# Editing an antibody Fv against a putative pterin-4-alpha-carbinolamine dehydratase

The target was a putative pterin-4-alpha-carbinolamine dehydratase from Pseudomonadota: MDVHQAEQLLREVPGWSLIEQASKLRRSFVFKDFASAQSFACRVGSLSEQEGHHPDICYGWGYCTVVFYTHKIGGLHENDFIMAAKVNALHEEKP

Starting heavy (HC) and light (LC) chains, each numbered sequentially: VH: QVQLVQSGGGVVQPGRSLKLSCLASGYNFSFYGYNWVKQRPGRGLEWIGRISFASNLIHYNQDFKDRFTISRDKSKNTLYLQMNSLRPEDTAVYYCARSLVTGGLDWGQGTLVTVSS VL: DIQMTQSPSTLSASVGDRVTITCKASENIYNILSWYQQKPGKAPKLLIYGASKLHTGVPSRFSGSGSGTDFTLTISSLQPDDFATYYCGQSLSSSYTFGQGTKVEVK

Predicted complex (target, then binder):
Amino acid sequence: MDVHQAEQLLREVPGWSLIEQASKLRRSFVFKDFASAQSFACRVGSLSEQEGHHPDICYGWGYCTVVFYTHKIGGLHENDFIMAAKVNALHEEKP
Amino acid sequence: QVQLVQSGGGVVQPGRSLKLSCLASGYNFSFYGYNWVKQRPGRGLEWIGRISFASNLIHYNQDFKDRFTISRDKSKNTLYLQMNSLRPEDTAVYYCARSLVTGGLDWGQGTLVTVSS
Amino acid sequence: DIQMTQSPSTLSASVGDRVTITCKASENIYNILSWYQQKPGKAPKLLIYGASKLHTGVPSRFSGSGSGTDFTLTISSLQPDDFATYYCGQSLSSSYTFGQGTKVEVK
């Protein structure tokens, strides 16, 4: 996927950024404590397992960072952006 | 569970227009890209085009770009194919198909369009 | 556009035979290839995604292999239900393309 295609799809996923020369898609989510961040990471994990497309997830006190890319390509595919949109929807849902 | 239900087909005269519909249910319509695929009787699958989950990003097979338009209405969970200036060679079954995150296509049941005098 | 070429176009086989269908892409598509089965009057059905992974509910006699440009669908022991037309398709690019199809028919 070239940078122009990635930039067009990025408009559909507020809060996400292209990193590593547009090879990965990342967003950090902010929470009040560790328990809230861990809970969100687990929900992202469950969604990813259900969809068969998995991110790298890192979380700590007050944050959860999610990174998507397509491992076999070593870059981005539209499915990475679709997953980012689904993660945004999880974030908008109230626990 | 997840279904694509197609409608809008039928018999039309050459030179006329027809709009096919594809209703999605059992999932959030906005999270996926969608395809239209043509299959003439006894022939193979011919990709017409695709609308990405980003609604303003549409790609077409060059053979169809001048006469066919893909659109969708998110409020109605419906994908459309507008077919203009129909010709006898447009007689075919038309499929809508959802692009899965796993990389494959999930197909509707198809709708027959017959273009004859 | 990425061109997909299947062979053979038609294959005559008997129940119990091992059937092999090949698909060649005009450029590297990694593993972003799917296989579909279609019976007369029916919509195509997803069999294999990611070149080698079975879709839910697909019998284990179906398998896929390959990466890059050369891909293979194998039916280990053909069953009566498997007489159908098979298509490969790539979804790497924004313009999806299909192979021309392989009809597997009774010998």

All structures and outcomes here come from computed predictions of the interface, not from measurements.

## Step 1: HC Phe53Trp + HC Val101His

HC Phe53 lay against target Leu9, Glu12, Glu78, Phe81 and Ile82, and HC Val101 against target His53, Asn79 and Met83. The modelled interaction became much weaker, so the starting design remained the incumbent. No reliable pose emerged; one or both larger side chains may not have fitted.

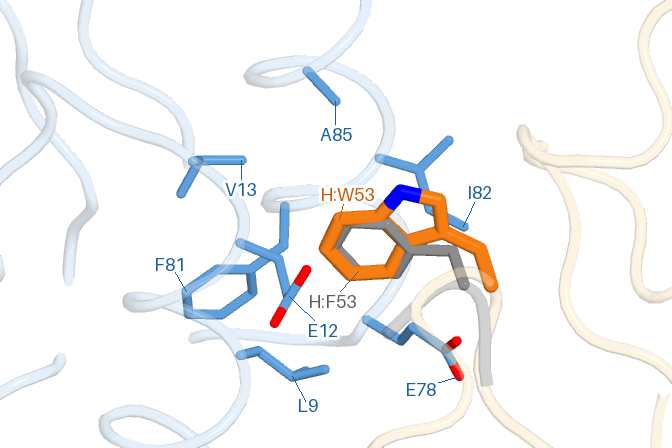
HC Phe53Trp near target Leu9, Phe81 and Ile82, with the old side chain gray, the new one orange and target residues blue. Dashes in these pictures mark polar contacts in a single prediction; some don't hold up in repeat predictions, and the text doesn't count them.

## Step 2: HC Ser52Glu + HC Val101Leu

HC Ser52 grazed target Leu9 and Glu78, while HC Val101 had a backbone hydrogen bond to target Asn79. The pair was predicted to impair binding and was dropped. The binder's placement was uncertain, leaving repulsion from Glu78 or crowding by leucine as guesses.

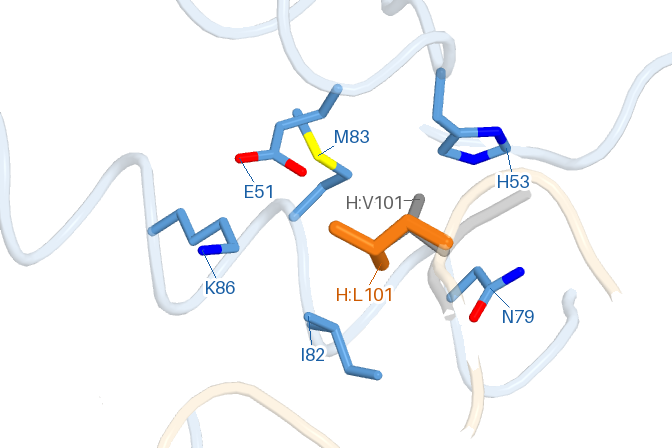
HC Val101Leu near target His53, Asn79 and Met83.

## Step 3: HC Ser52Leu + HC Ser55Arg

HC Ser52 only brushed the target, and HC Ser55 had no lasting contact. The modelled interaction grew stronger, making this the incumbent. Leucine packed against target Glu78, which HC Phe53 released, while arginine found no steady partner. Elsewhere, HC Thr102 reached target Gly52 and LC Leu92 gained a backbone hydrogen bond to target His77. The interface may have settled more favorably, though neither edit was isolated.

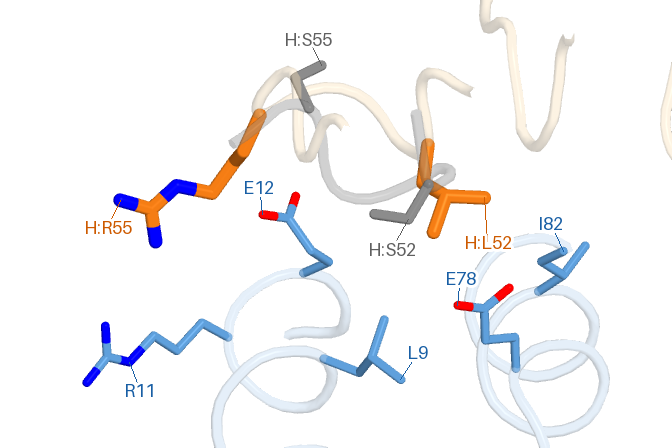
HC Ser52Leu + HC Ser55Arg near target Leu9, Glu12 and Glu78.

## Step 4: HC Thr102Lys

HC Thr102 rested on target Gly52. Lysine was predicted to improve binding and was carried forward. It kept that contact and added a backbone-to-backbone hydrogen bond with target Glu51, although LC Leu92 lost its bond. No salt bridge appeared, so better seating of the loop was a plausible cause.

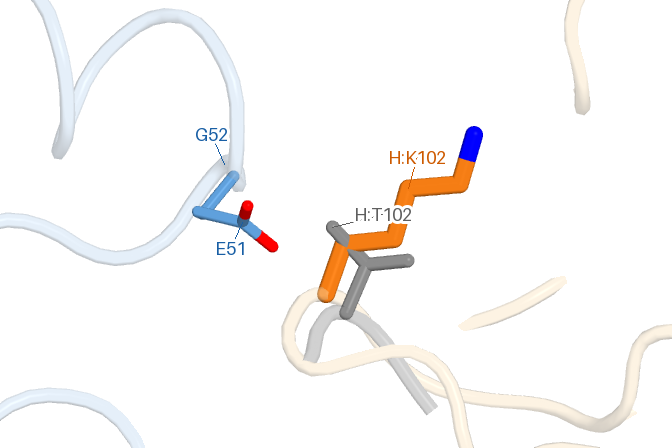
HC Thr102Lys beside target Glu51 and Gly52.

## Step 5: HC Leu52Asn + HC Leu57Asp

HC Leu52 touched target Glu78, and HC Leu57 covered target Gln8 and Leu9. By the model, the variant was less likely to bind than the incumbent. Asparagine hydrogen-bonded to Glu78, but aspartate scarcely reached Leu9. The new bond probably could not repay the lost nonpolar packing.

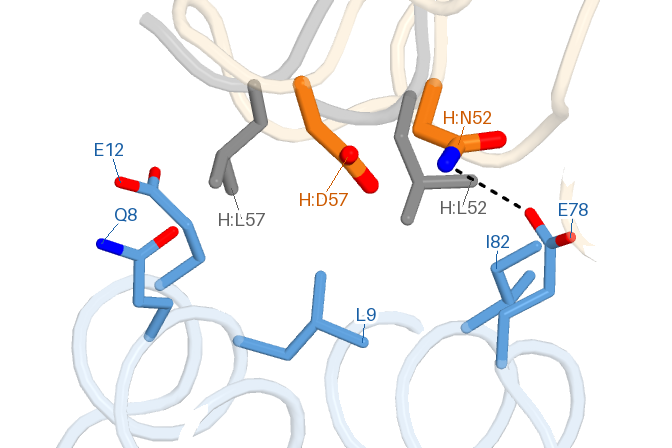
HC Leu52Asn + HC Leu57Asp near target Gln8, Leu9 and Glu78.

## Step 6: HC Leu52Tyr + LC Asn31Gln

HC Leu52 leaned on target Glu78, and LC Asn31 on target Lys72. The modelled interaction weakened, and the incumbent stayed. Tyrosine hydrogen-bonded to Glu78 and reached target Ile82, while glutamine still touched Lys72. However, LC Lys53 now sat near Lys72, possibly adding repulsion.

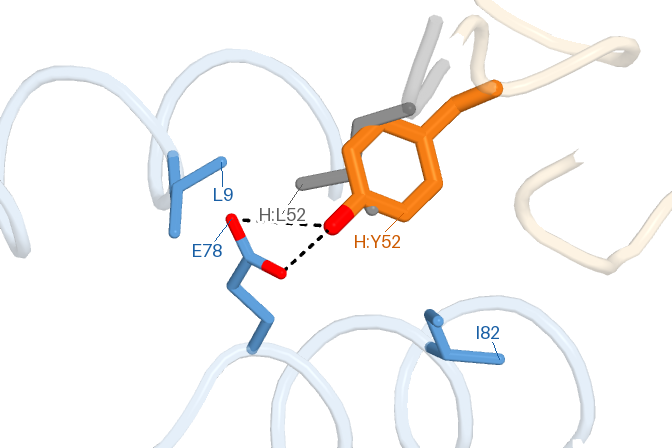
HC Leu52Tyr near target Leu9, Glu78 and Ile82.

## Step 7: HC Phe53Tyr + LC Leu92Ile

HC Phe53 nestled among target Leu9, Glu12, Phe81 and Ile82, while LC Leu92 met target Ile73. These edits were predicted to impair binding severely and were discarded. Isoleucine retained Ile73, but tyrosine had no stable contact, suggesting that its hydroxyl suited this largely hydrophobic patch poorly.

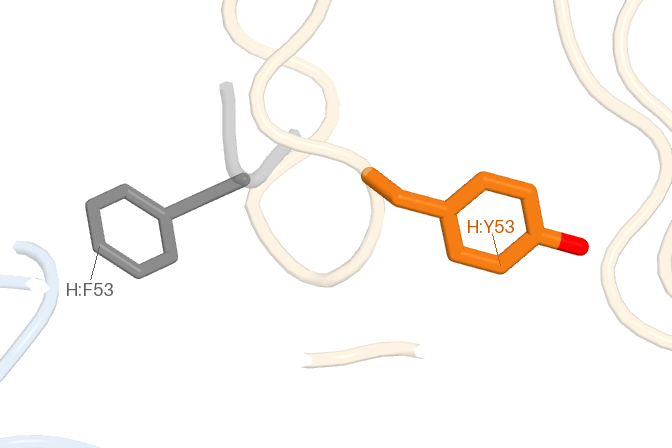
HC Phe53Tyr, with the old binder laid onto the new pose.

## Step 8: HC Leu100Ser

HC Leu100 made only glancing contact with target Asn79. Serine weakened the modelled interaction, so leucine stayed. The glancing contact persisted, but HC Lys102 lost target Glu51 and Gly52, and HC Tyr32 lost target Lys86. Leucine may have supported the surrounding loops.

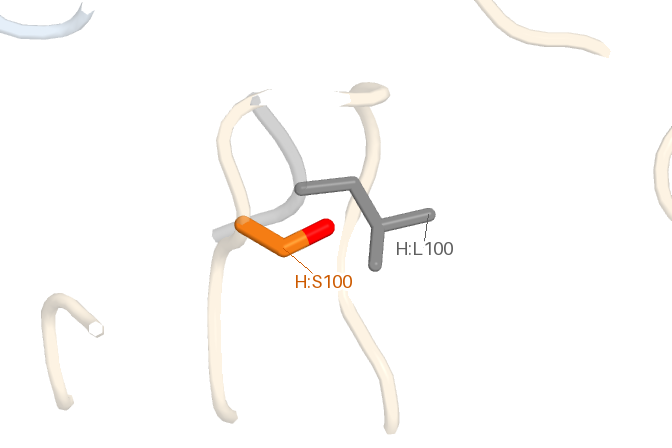
Close-up of HC Leu100Ser.

## Step 9: HC Phe53Tyr + LC Leu92Val

HC Phe53 occupied its hydrophobic patch, and LC Leu92 adjoined target Ile73. The model rated this pair far less likely to bind, leaving the incumbent unchanged. Tyrosine touched only target Glu12 and Ala85, and the shorter valine hardly reached target Ile73 and His77. Lost packing at both sites probably contributed.

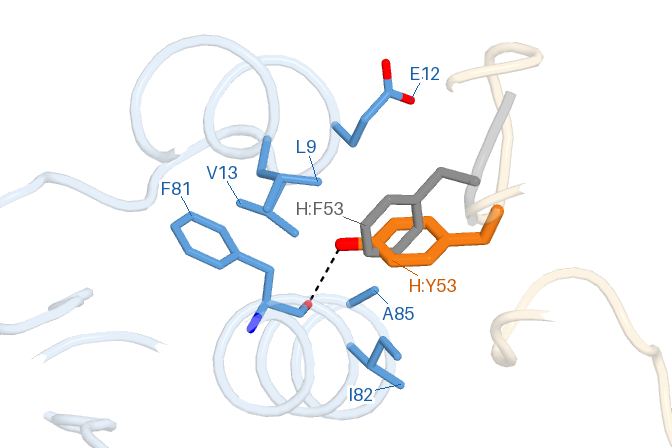
HC Phe53Tyr near target Glu12, Phe81, Ile82 and Ala85.

## Step 10: HC Leu52Trp + HC Val101Met

HC Leu52 contacted target Glu78, while HC Val101 sat among target Glu51, His53, Asn79, Ile82 and Met83. Predicted binding declined, and neither edit was kept. Methionine preserved valine's contacts, and tryptophan moved onto the patch used by HC Phe53. HC Lys102 lost its hold, perhaps because the extra bulk shifted its loop.

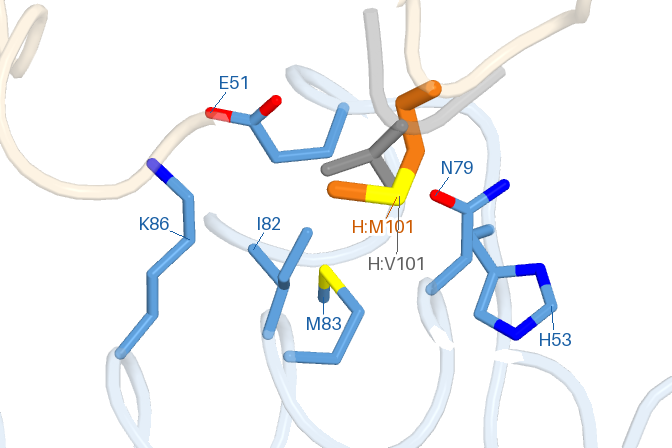
HC Val101Met near target His53, Asn79 and Met83.

## Step 11: HC Leu52Ser + LC Asn31Asp

HC Leu52 and LC Asn31 lay against target Glu78 and Lys72, respectively. The modelled interaction was weaker than the incumbent's. Serine hydrogen-bonded to Glu78 and aspartate formed a salt bridge with Lys72, but HC Lys102 slipped off target Gly52. Losing leucine's packing may have outweighed the polar gains.

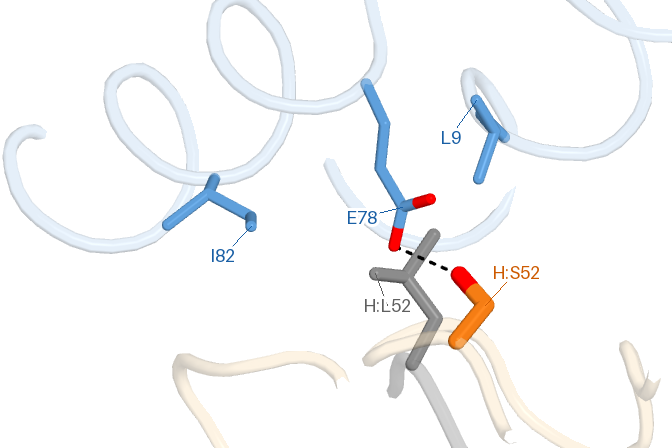
HC Leu52Ser near target Leu9, Glu78 and Ile82.

## Step 12: HC Phe31Tyr

HC Phe31 had no consistent target contact in the incumbent. Predicted binding was essentially unchanged, and phenylalanine stayed. Tyrosine lay across target Ala85, Lys86 and Ala89, as phenylalanine had in the starting design, suggesting that either ring could serve.

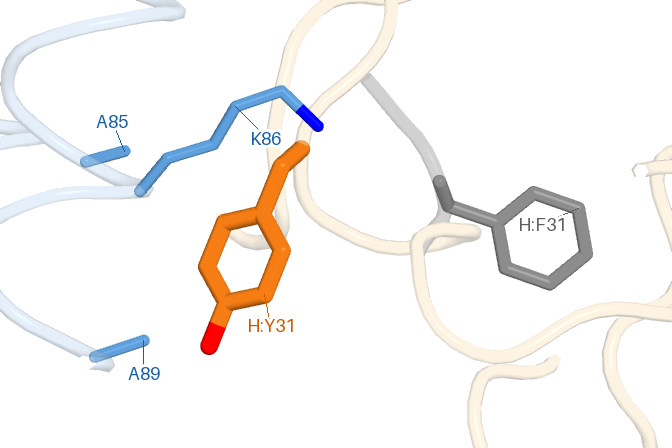
HC Phe31Tyr near target Ala85, Lys86 and Ala89, with the old binder laid onto the new pose.

## Step 13: LC Tyr30Phe

LC Tyr30 rested against target Ile73. By the model, the variant was about as likely to bind, so the incumbent stood. Phenylalanine made the same contact, implying that the hydroxyl mattered little.

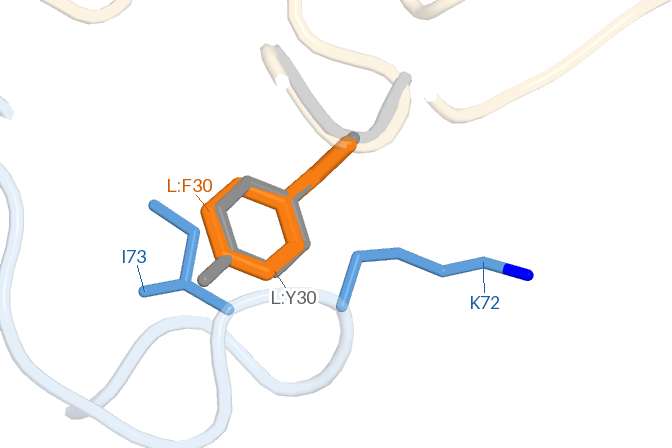
LC Tyr30Phe beside target Lys72 and Ile73.

## Step 14: HC Tyr32Asp + LC Leu92Phe

HC Tyr32 touched target Ile82 and Lys86, and LC Leu92 touched target Ile73. The modelled interaction became much stronger, and both edits entered the incumbent. Aspartate formed a salt bridge with Lys86, despite lying near negatively charged target Glu51. Phenylalanine kept Ile73 and restored the backbone hydrogen bond to target His77. Either change, or both, could explain the gain.

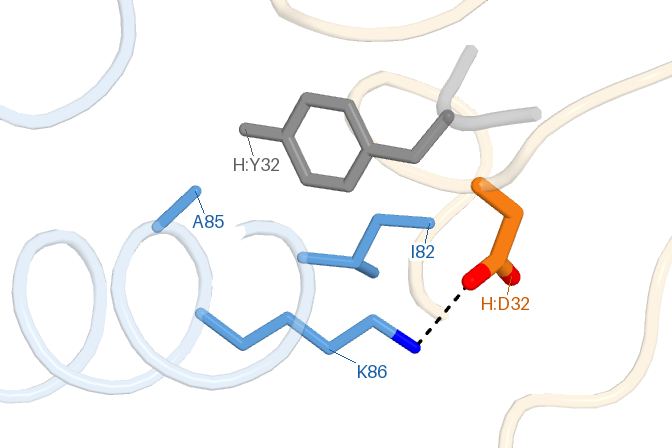
HC Tyr32Asp near target Ile82, Ala85 and Lys86.

## Step 15: HC Asp32Asn + HC Val101Leu

HC Asp32 paired with target Lys86, while HC Val101 contacted target Glu51, His53, Asn79 and Met83. The edits were predicted to impair binding greatly and were dropped. Neutral asparagine offered Lys86 only a hydrogen bond, leucine traded His53 for target Ile82, and LC Phe92 lost its backbone bond. Lost charge pairing and added bulk were both plausible causes.

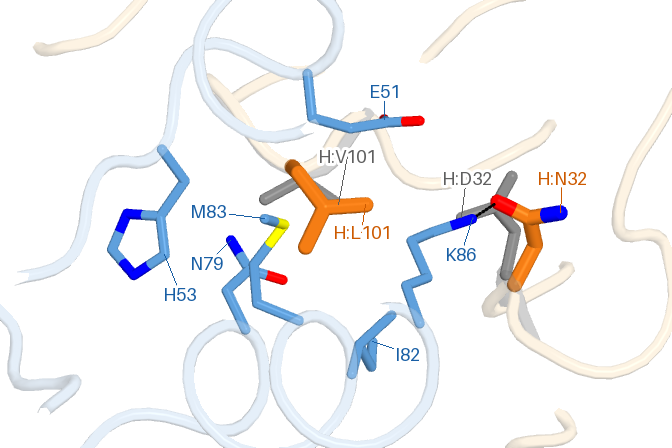
HC Asp32Asn + HC Val101Leu near target Glu51, His53, Asn79 and Lys86.

## The final design

The best design carried HC Tyr32Asp + HC Ser52Leu + HC Ser55Arg + HC Thr102Lys + LC Leu92Phe. Its interface was confidently modelled, and its predicted interaction was far stronger than at the start. HC Arg55 now touched target Glu12.

Final sequences: VH: QVQLVQSGGGVVQPGRSLKLSCLASGYNFSFDGYNWVKQRPGRGLEWIGRILFARNLIHYNQDFKDRFTISRDKSKNTLYLQMNSLRPEDTAVYYCARSLVKGGLDWGQGTLVTVSS VL: DIQMTQSPSTLSASVGDRVTITCKASENIYNILSWYQQKPGKAPKLLIYGASKLHTGVPSRFSGSGSGTDFTLTISSLQPDDFATYYCGQSFSSSYTFGQGTKVEVK

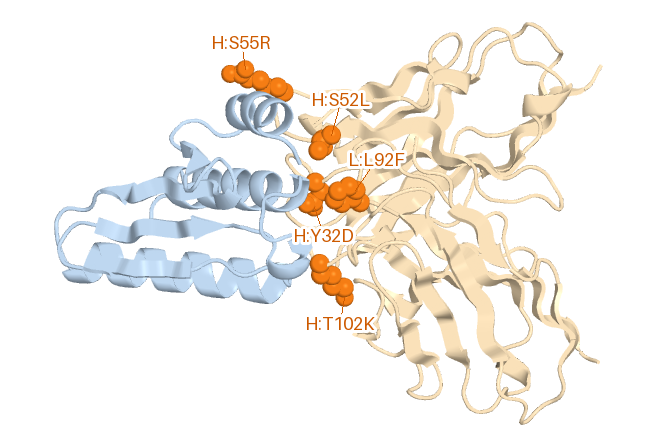
The final complex, with the target pale blue, the binder pale orange and changed side chains as orange spheres.

## What this target wants from a binder

The predictions favored closely fitted nonpolar side chains: HC Phe53 on target Phe81 and Ile82, compact HC Val101 against target His53, Asn79 and Met83, and HC Leu52 on target Glu78. Around target Ile73, they favored LC Phe92 and accepted either ring tested at LC position 30.

The preferred design also paired HC Asp32 with target Lys86, retained the salt bridge from HC Arg50 to target Glu78, and made backbone hydrogen bonds from HC Lys102 to target Glu51 and from LC Phe92 to target His77.

The predictions argued against tyrosine or tryptophan at HC 53, larger residues at HC 101, polar or aromatic replacements for HC Leu52, and neutralizing HC Asp32, though all these warnings came from paired edits. Serine at HC 100 was unfavorable on its own, even though that position hardly met the target.